Designing a minibinder against an archaeal SCP2 domain

A leucine set between a proline-bearing hydrophobic patch and a pair of lysines marks the site studied here, on an SCP2 domain-containing protein from a Thorarchaeota archaeon. The binder is a 69-residue protein with three helices. All structures and binding outcomes below are computed predictions, not measurements.

Target sequence: MKRSLRSELDMAGRPQAGKYIEDKSAFVICSGQGIWMSREKVLAHLKEIAKRFDDPKIQKRFVGYNKTLQFVFPDINTSMYLKIGDGKVLAVGEGVVPSELQVTMDSTVFLGIMAKTESPMAAYSAGKLKTKGEVPDLLKLQKLLL

Starting binder: SPSSDFLEAVFDILIIVQDQIRRRSLSSPRLDRALRKFKEAAENASDDEDEEEIERAAEELQRVIEENQ

That leucine is target L139. Binder helix 1 lies across it and reaches target M121 and Y124, while helix 3 covers target V135 and P136 and pairs its glutamates with target R61, K140 and K143. Each variant is made from the baseline, the best design so far, and compared with it. Changes are always in the binder, and residues numbered above 69 are always the target's.

1. D12P + E52D alters a helix 1 aspartate that touches target M121 and hydrogen-bonds to Q142, and a helix 3 glutamate with no steady contact. The variant is about level by the score, so the baseline stays. P12 touches both old partners without the hydrogen bond, and D52 forms a salt bridge with target R61. Helix 1 loses some packing on L139 and M121, which may cancel the gain from new charge pairing.

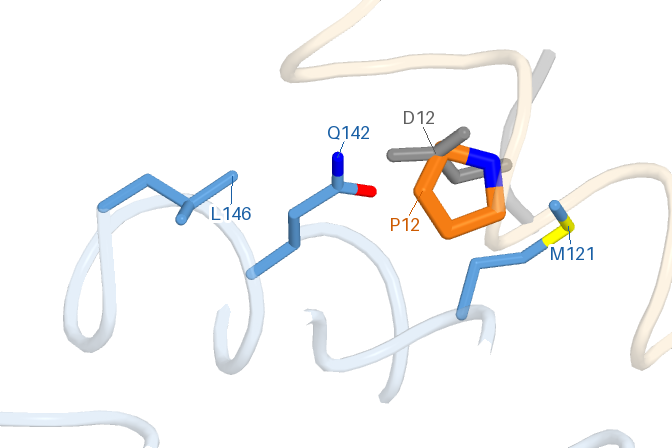
D12P beside target M121, Q142 and L146, with the old side chain gray, the new one orange and target residues blue. These views use one predicted model apiece and draw its polar contacts as dashes; some don't hold up in repeat predictions, and the text doesn't count them.

2. In D12L + Q20A + E59M, the same aspartate changes along with Q20, which grazes target Y124 and T131, and E59, which rests on P136 from helix 3. This variant comes out behind in the prediction. M59 keeps P136 and A20 has no steady partner, while L12 moves to P120 and Y124. Binder V10, I13 and I16 each lose packing, suggesting that helix 1 shifts into a poorer fit.

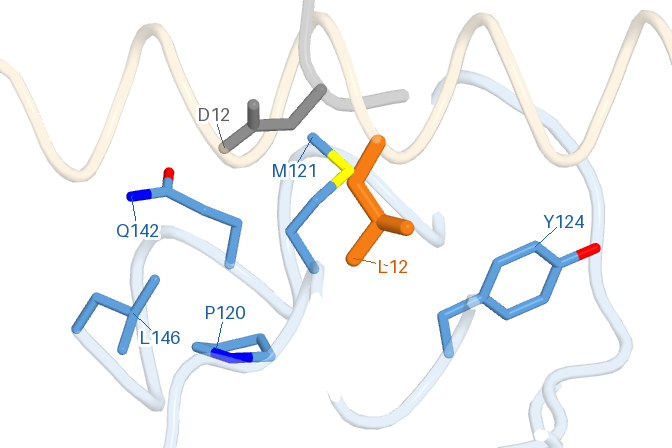
D12L with target P120, M121, Y124, Q142 and L146.

3. V10F + I16L + E59G changes the residues lying against target L139, against M121 and Y124, and against P136, respectively. The result is far inferior by the score. L16 keeps its partners, but F10 has no steady contact, G59 only grazes P136, and binder F6 leaves L139. Thinner cover of the hydrophobic patch is a plausible cause, though no single change can be blamed.

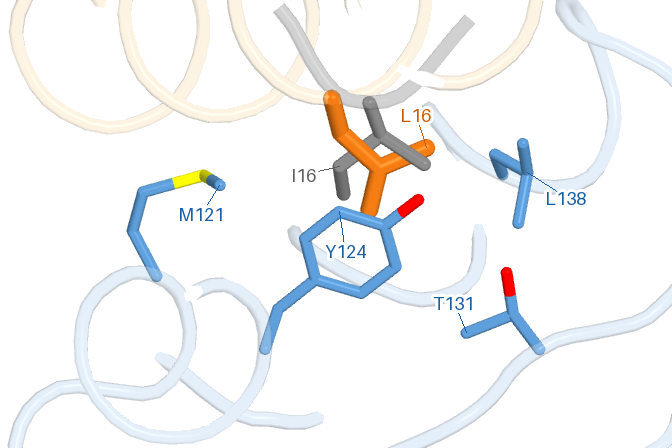
I16L among target M121, Y124, T131 and L138.

4. P2K + D19N replaces two helix 1 residues: a proline with no steady contact and an aspartate that hydrogen-bonds to target Y124. The pair is computed to be unfavorable. K2 finds no partner, and N19 only brushes Y124. A neutral amide generally accepts a hydrogen bond less strongly than a carboxylate, and that loss may outweigh the salt bridges gained on helix 3.

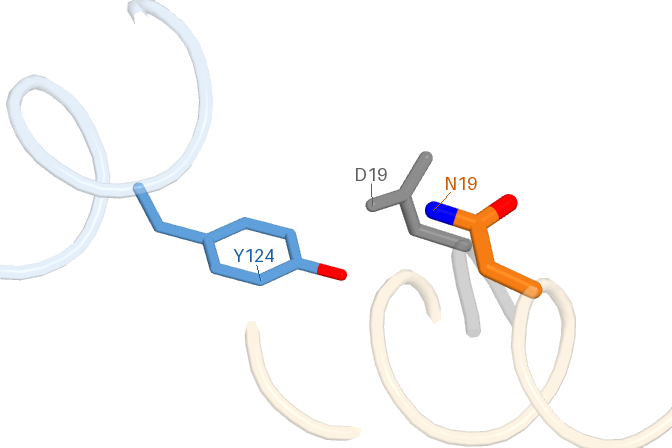
D19N next to target Y124.

5. A9R + A58G changes two alanines, one on helix 1 against target Q142 and one on helix 3 against P136. The variant comes out far behind, and the prediction cannot place it reliably on the target. There are no contacts to interpret, but arginine may be too bulky for the space at position 9.

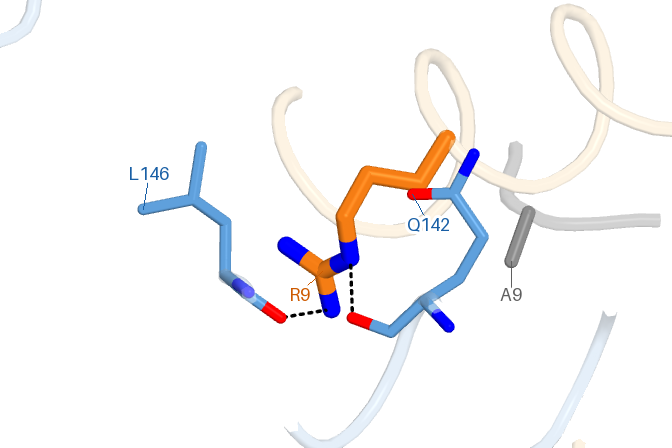
A9R near target Q142 and L146.

6. A9G + D47G + A58G removes the methyl groups facing target Q142 and P136, along with a loop aspartate that has no steady contact. It is superior by the score, and all three changes enter the baseline. G9 and G58 touch the target only lightly, and G47 has no partner. Binder F38 on helix 2 now meets L139 as F6 leaves it, binder E51 packs against target R61, and binder D5 gains a backbone hydrogen bond with Q142. Smaller residues may let the helices settle differently. Since A58G is tolerated here, A9R becomes the likelier problem in variant 5.

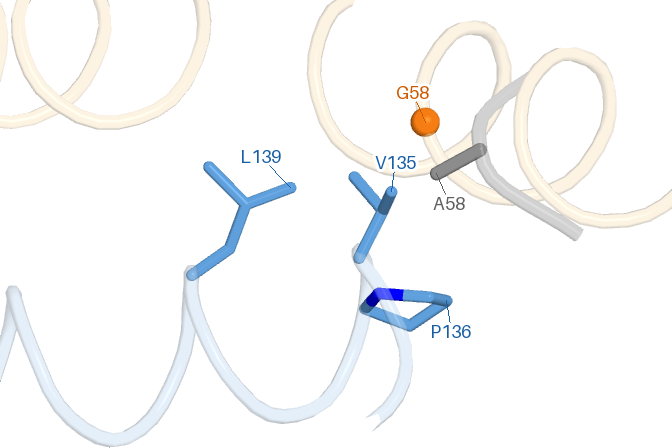
A58G facing target V135, P136 and L139.

7. D19N + E59D neutralizes the hydrogen-bond partner of target Y124 and shortens the glutamate on P136. The combination is computed to be strongly unfavorable, with no dependable bound arrangement. Both variants carrying D19N have fallen behind, which is consistent with a preference for aspartate, although neither isolates the change.

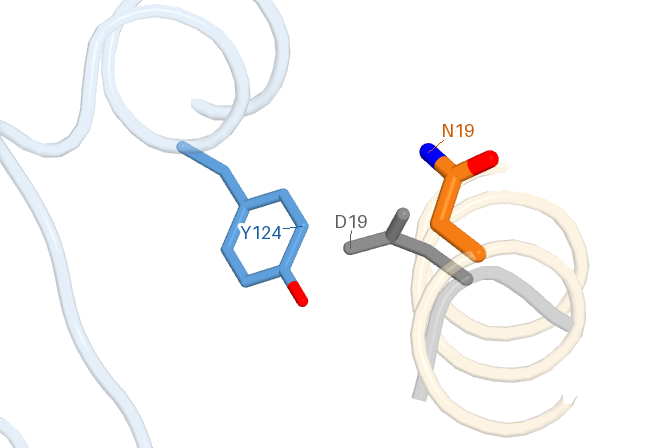
D19N by target Y124, with the variant laid onto the earlier design's pose.

8. V10Y + K39R replaces the valine on target L139 and a helix 2 lysine with no steady contact. It comes out ahead in the prediction, and both changes are carried forward. Y10 keeps L139 and hydrogen-bonds to K143, while R39 has no target partner. Binder Q62 adds packing on V135, though F6 loses K143 and D5 loses its bond to Q142. Tyrosine probably suits this boundary between nonpolar and charged surface because it has a hydroxyl, which the phenylalanine of variant 3 lacks.

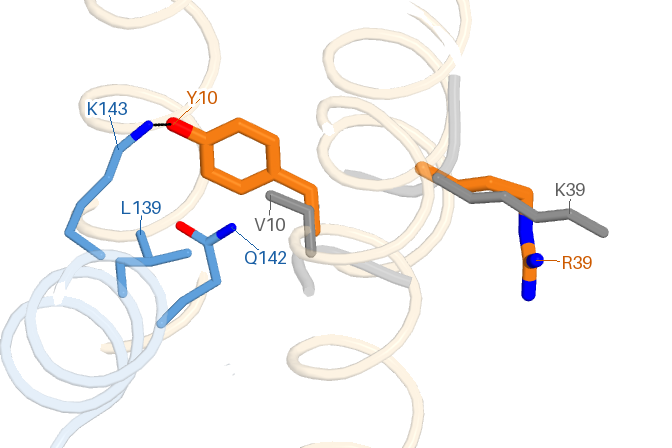
V10Y + K39R, shown with target L139, Q142 and K143.

9. D12S + Q62N shortens the aspartate on target M121 and a helix 3 glutamine that lies across E134, V135 and P136 and hydrogen-bonds to the V135 backbone. The variant is far inferior by the score. Both new residues keep those contacts, while binder I16 loses M121 and binder E8 gains a hydrogen bond to S119. The contacts do not explain so large a drop.

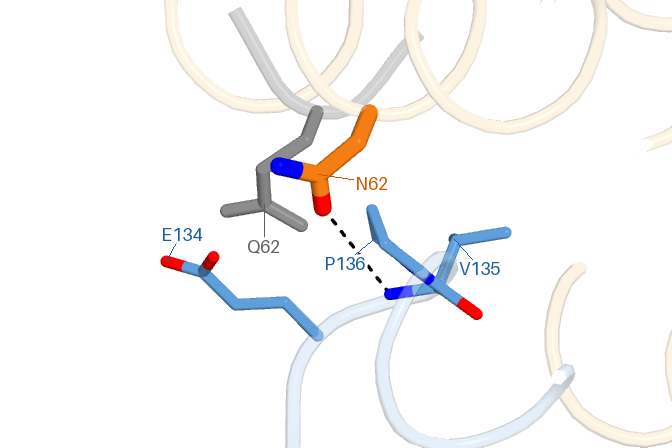
Q62N against target E134, V135 and P136.

10. E51D + L61Q + I65V falls entirely on helix 3, where E51 forms salt bridges with target R61 and K143, L61 rests on V135, and I65 grazes that same valine. It comes out far behind in the prediction, and its placement is uncertain. Polar glutamine and smaller valine may cover V135 poorly, and the shorter acid may struggle to reach both basic partners.

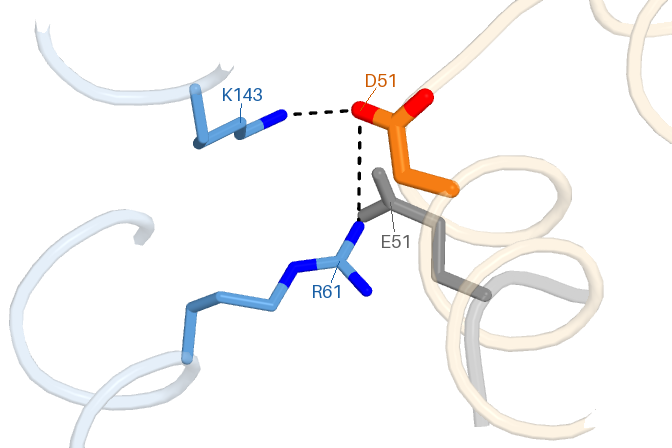
E51D with target R61 and K143.

11. D19N + F38L + Q62G involves every helix, changing the partners of target Y124, L139 and the stretch from E134 to P136. It is computed to be strongly unfavorable, and no trustworthy complex emerges. Glycine cannot supply glutamine's side-chain hydrogen bond, and leucine offers less surface than phenylalanine, so several anchors may weaken together.

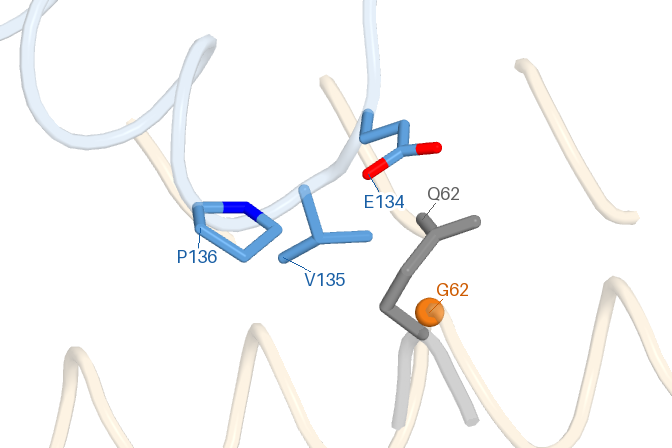
Q62G near target E134, V135 and P136, with the variant laid onto the earlier design's pose.

12. D12Y + I15L changes two helix 1 residues that both touch target M121. The variant is inferior by the score. Y12 spreads over P120, M121 and Q142, and L15 adds Y124, but binder I16 loses M121. That loss accompanies every replacement of D12 so far, hinting that new contacts here come at the price of shifting the helix.

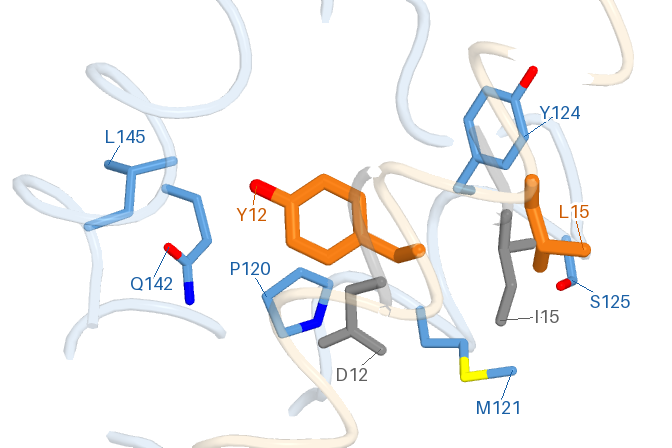
D12Y + I15L amid target P120, M121, Y124 and Q142.

13. D48M + E55M replaces two helix 3 acids: D48 brushes target K57, and E55 forms salt bridges with target R61 and K140. The variant comes out about even in the prediction, and neither change is kept. M48 lies against target R61, M55 covers P136, L139 and K140, and binder I54 reaches L139. The added nonpolar packing appears to compensate for the lost salt bridges without surpassing them.

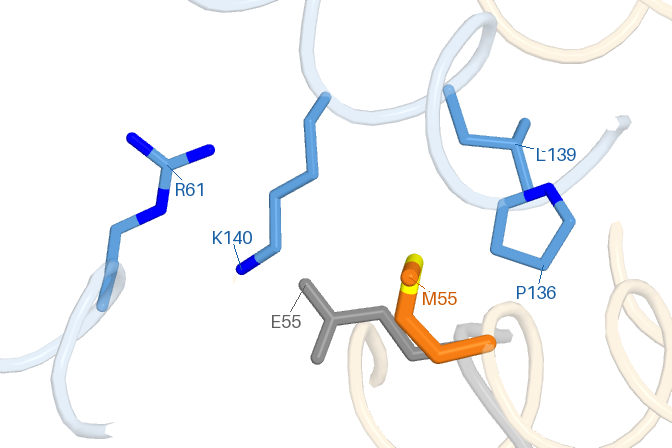
E55M with target R61, P136, L139 and K140.

14. G9K + Q20M changes two helix 1 residues in light contact with the target, G9 at Q142 and Q20 at T131, G133 and L138. The result is far inferior by the score, with no reliable position for the binder. As with A9R, a long, positive side chain at position 9 may not fit, although Q20M could also contribute.

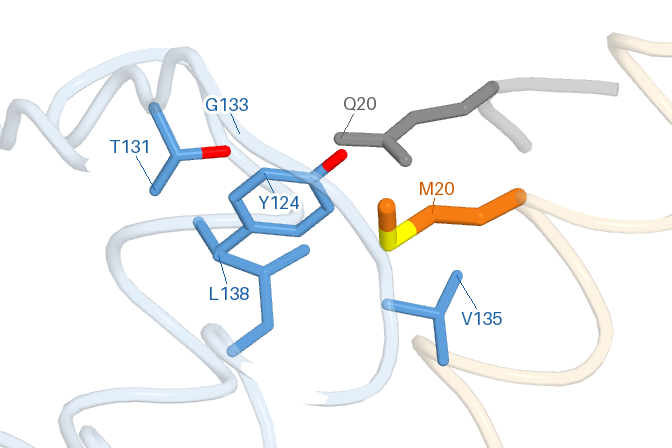
Q20M among target Y124, T131, G133, V135 and L138.

15. D48E + E52D lengthens one helix 3 acid, which grazes target K57, and shortens another, which grazes target R61. The pair is computed to be favorable and joins the baseline. E48 now packs against target K57 and forms a salt bridge with it, while D52 pairs with target R61. Net charge is unchanged, so the gain probably comes from better placement of the carboxylates. Neither change is tested alone.

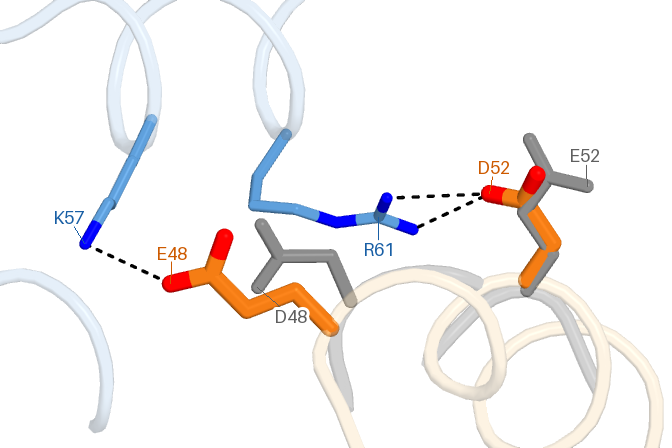
D48E + E52D opposite target K57 and R61.

16. D19L + E51K + Q62E replaces the hydrogen-bond partner of target Y124, the acid between target R61 and K143, and the glutamine bonded to the V135 backbone. It comes out far behind in the prediction and has no well-defined binding mode. Any of the changes could be responsible: leucine cannot hydrogen-bond through its side chain, K51 would face positive charges, and E62 would sit beside the target's acidic E134.

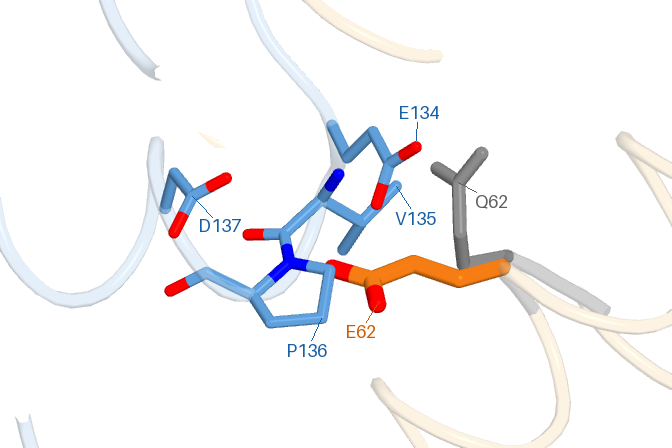
Q62E by target E134, V135, P136 and D137, with the variant laid onto the earlier design's pose.

The best design overall is variant 15, which carries A9G + V10Y + K39R + D47G + D48E + E52D + A58G. It is far superior to the start by the score, and its interface is predicted with confidence.

Final binder: SPSSDFLEGYFDILIIVQDQIRRRSLSSPRLDRALRKFREAAENASGEEDEDEIERAGEELQRVIEENQ

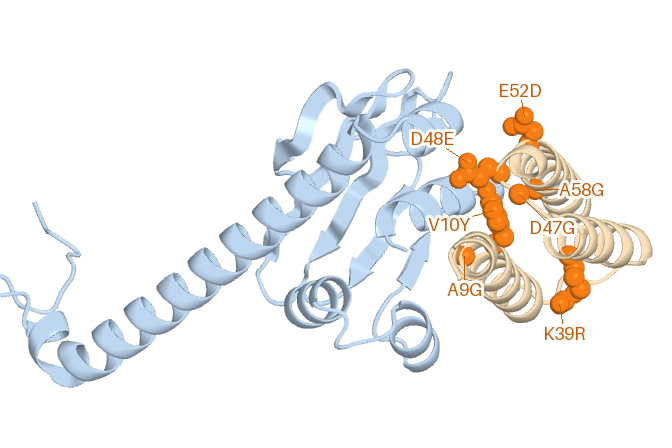
The whole final complex, with the target pale blue, the binder pale orange and side chains that differ from the start as orange spheres.

The predictions favor a binder with a nonpolar center. Binder Y10, I13 and F38 gather on target L139, V17 and L61 cover V135, and I15 and I16 meet M121. Tyrosine at position 10 also reaches K143, through packing in the final model. Small residues appear to suit positions 9 and 58, where the best design has glycine.

Around that center, the predictions favor well-placed polar groups: aspartate at 19 for target Y124, glutamine at 62 for the V135 backbone, and aspartate at 12, where no variant with a replacement comes out ahead. Binder E48, E51, D52 and E55 complement the basic surface of target K57, R61, K140 and K143, although methionines at 48 and 55 are tolerated together.

Designs fare worse in the predictions when they carry a long, basic residue at 9, lose the carboxylate at 19, replace the glutamine at 62, put a polar residue at binder position 61 or reverse the charge at 51. Because every variant combines changes, each of these preferences remains an inference.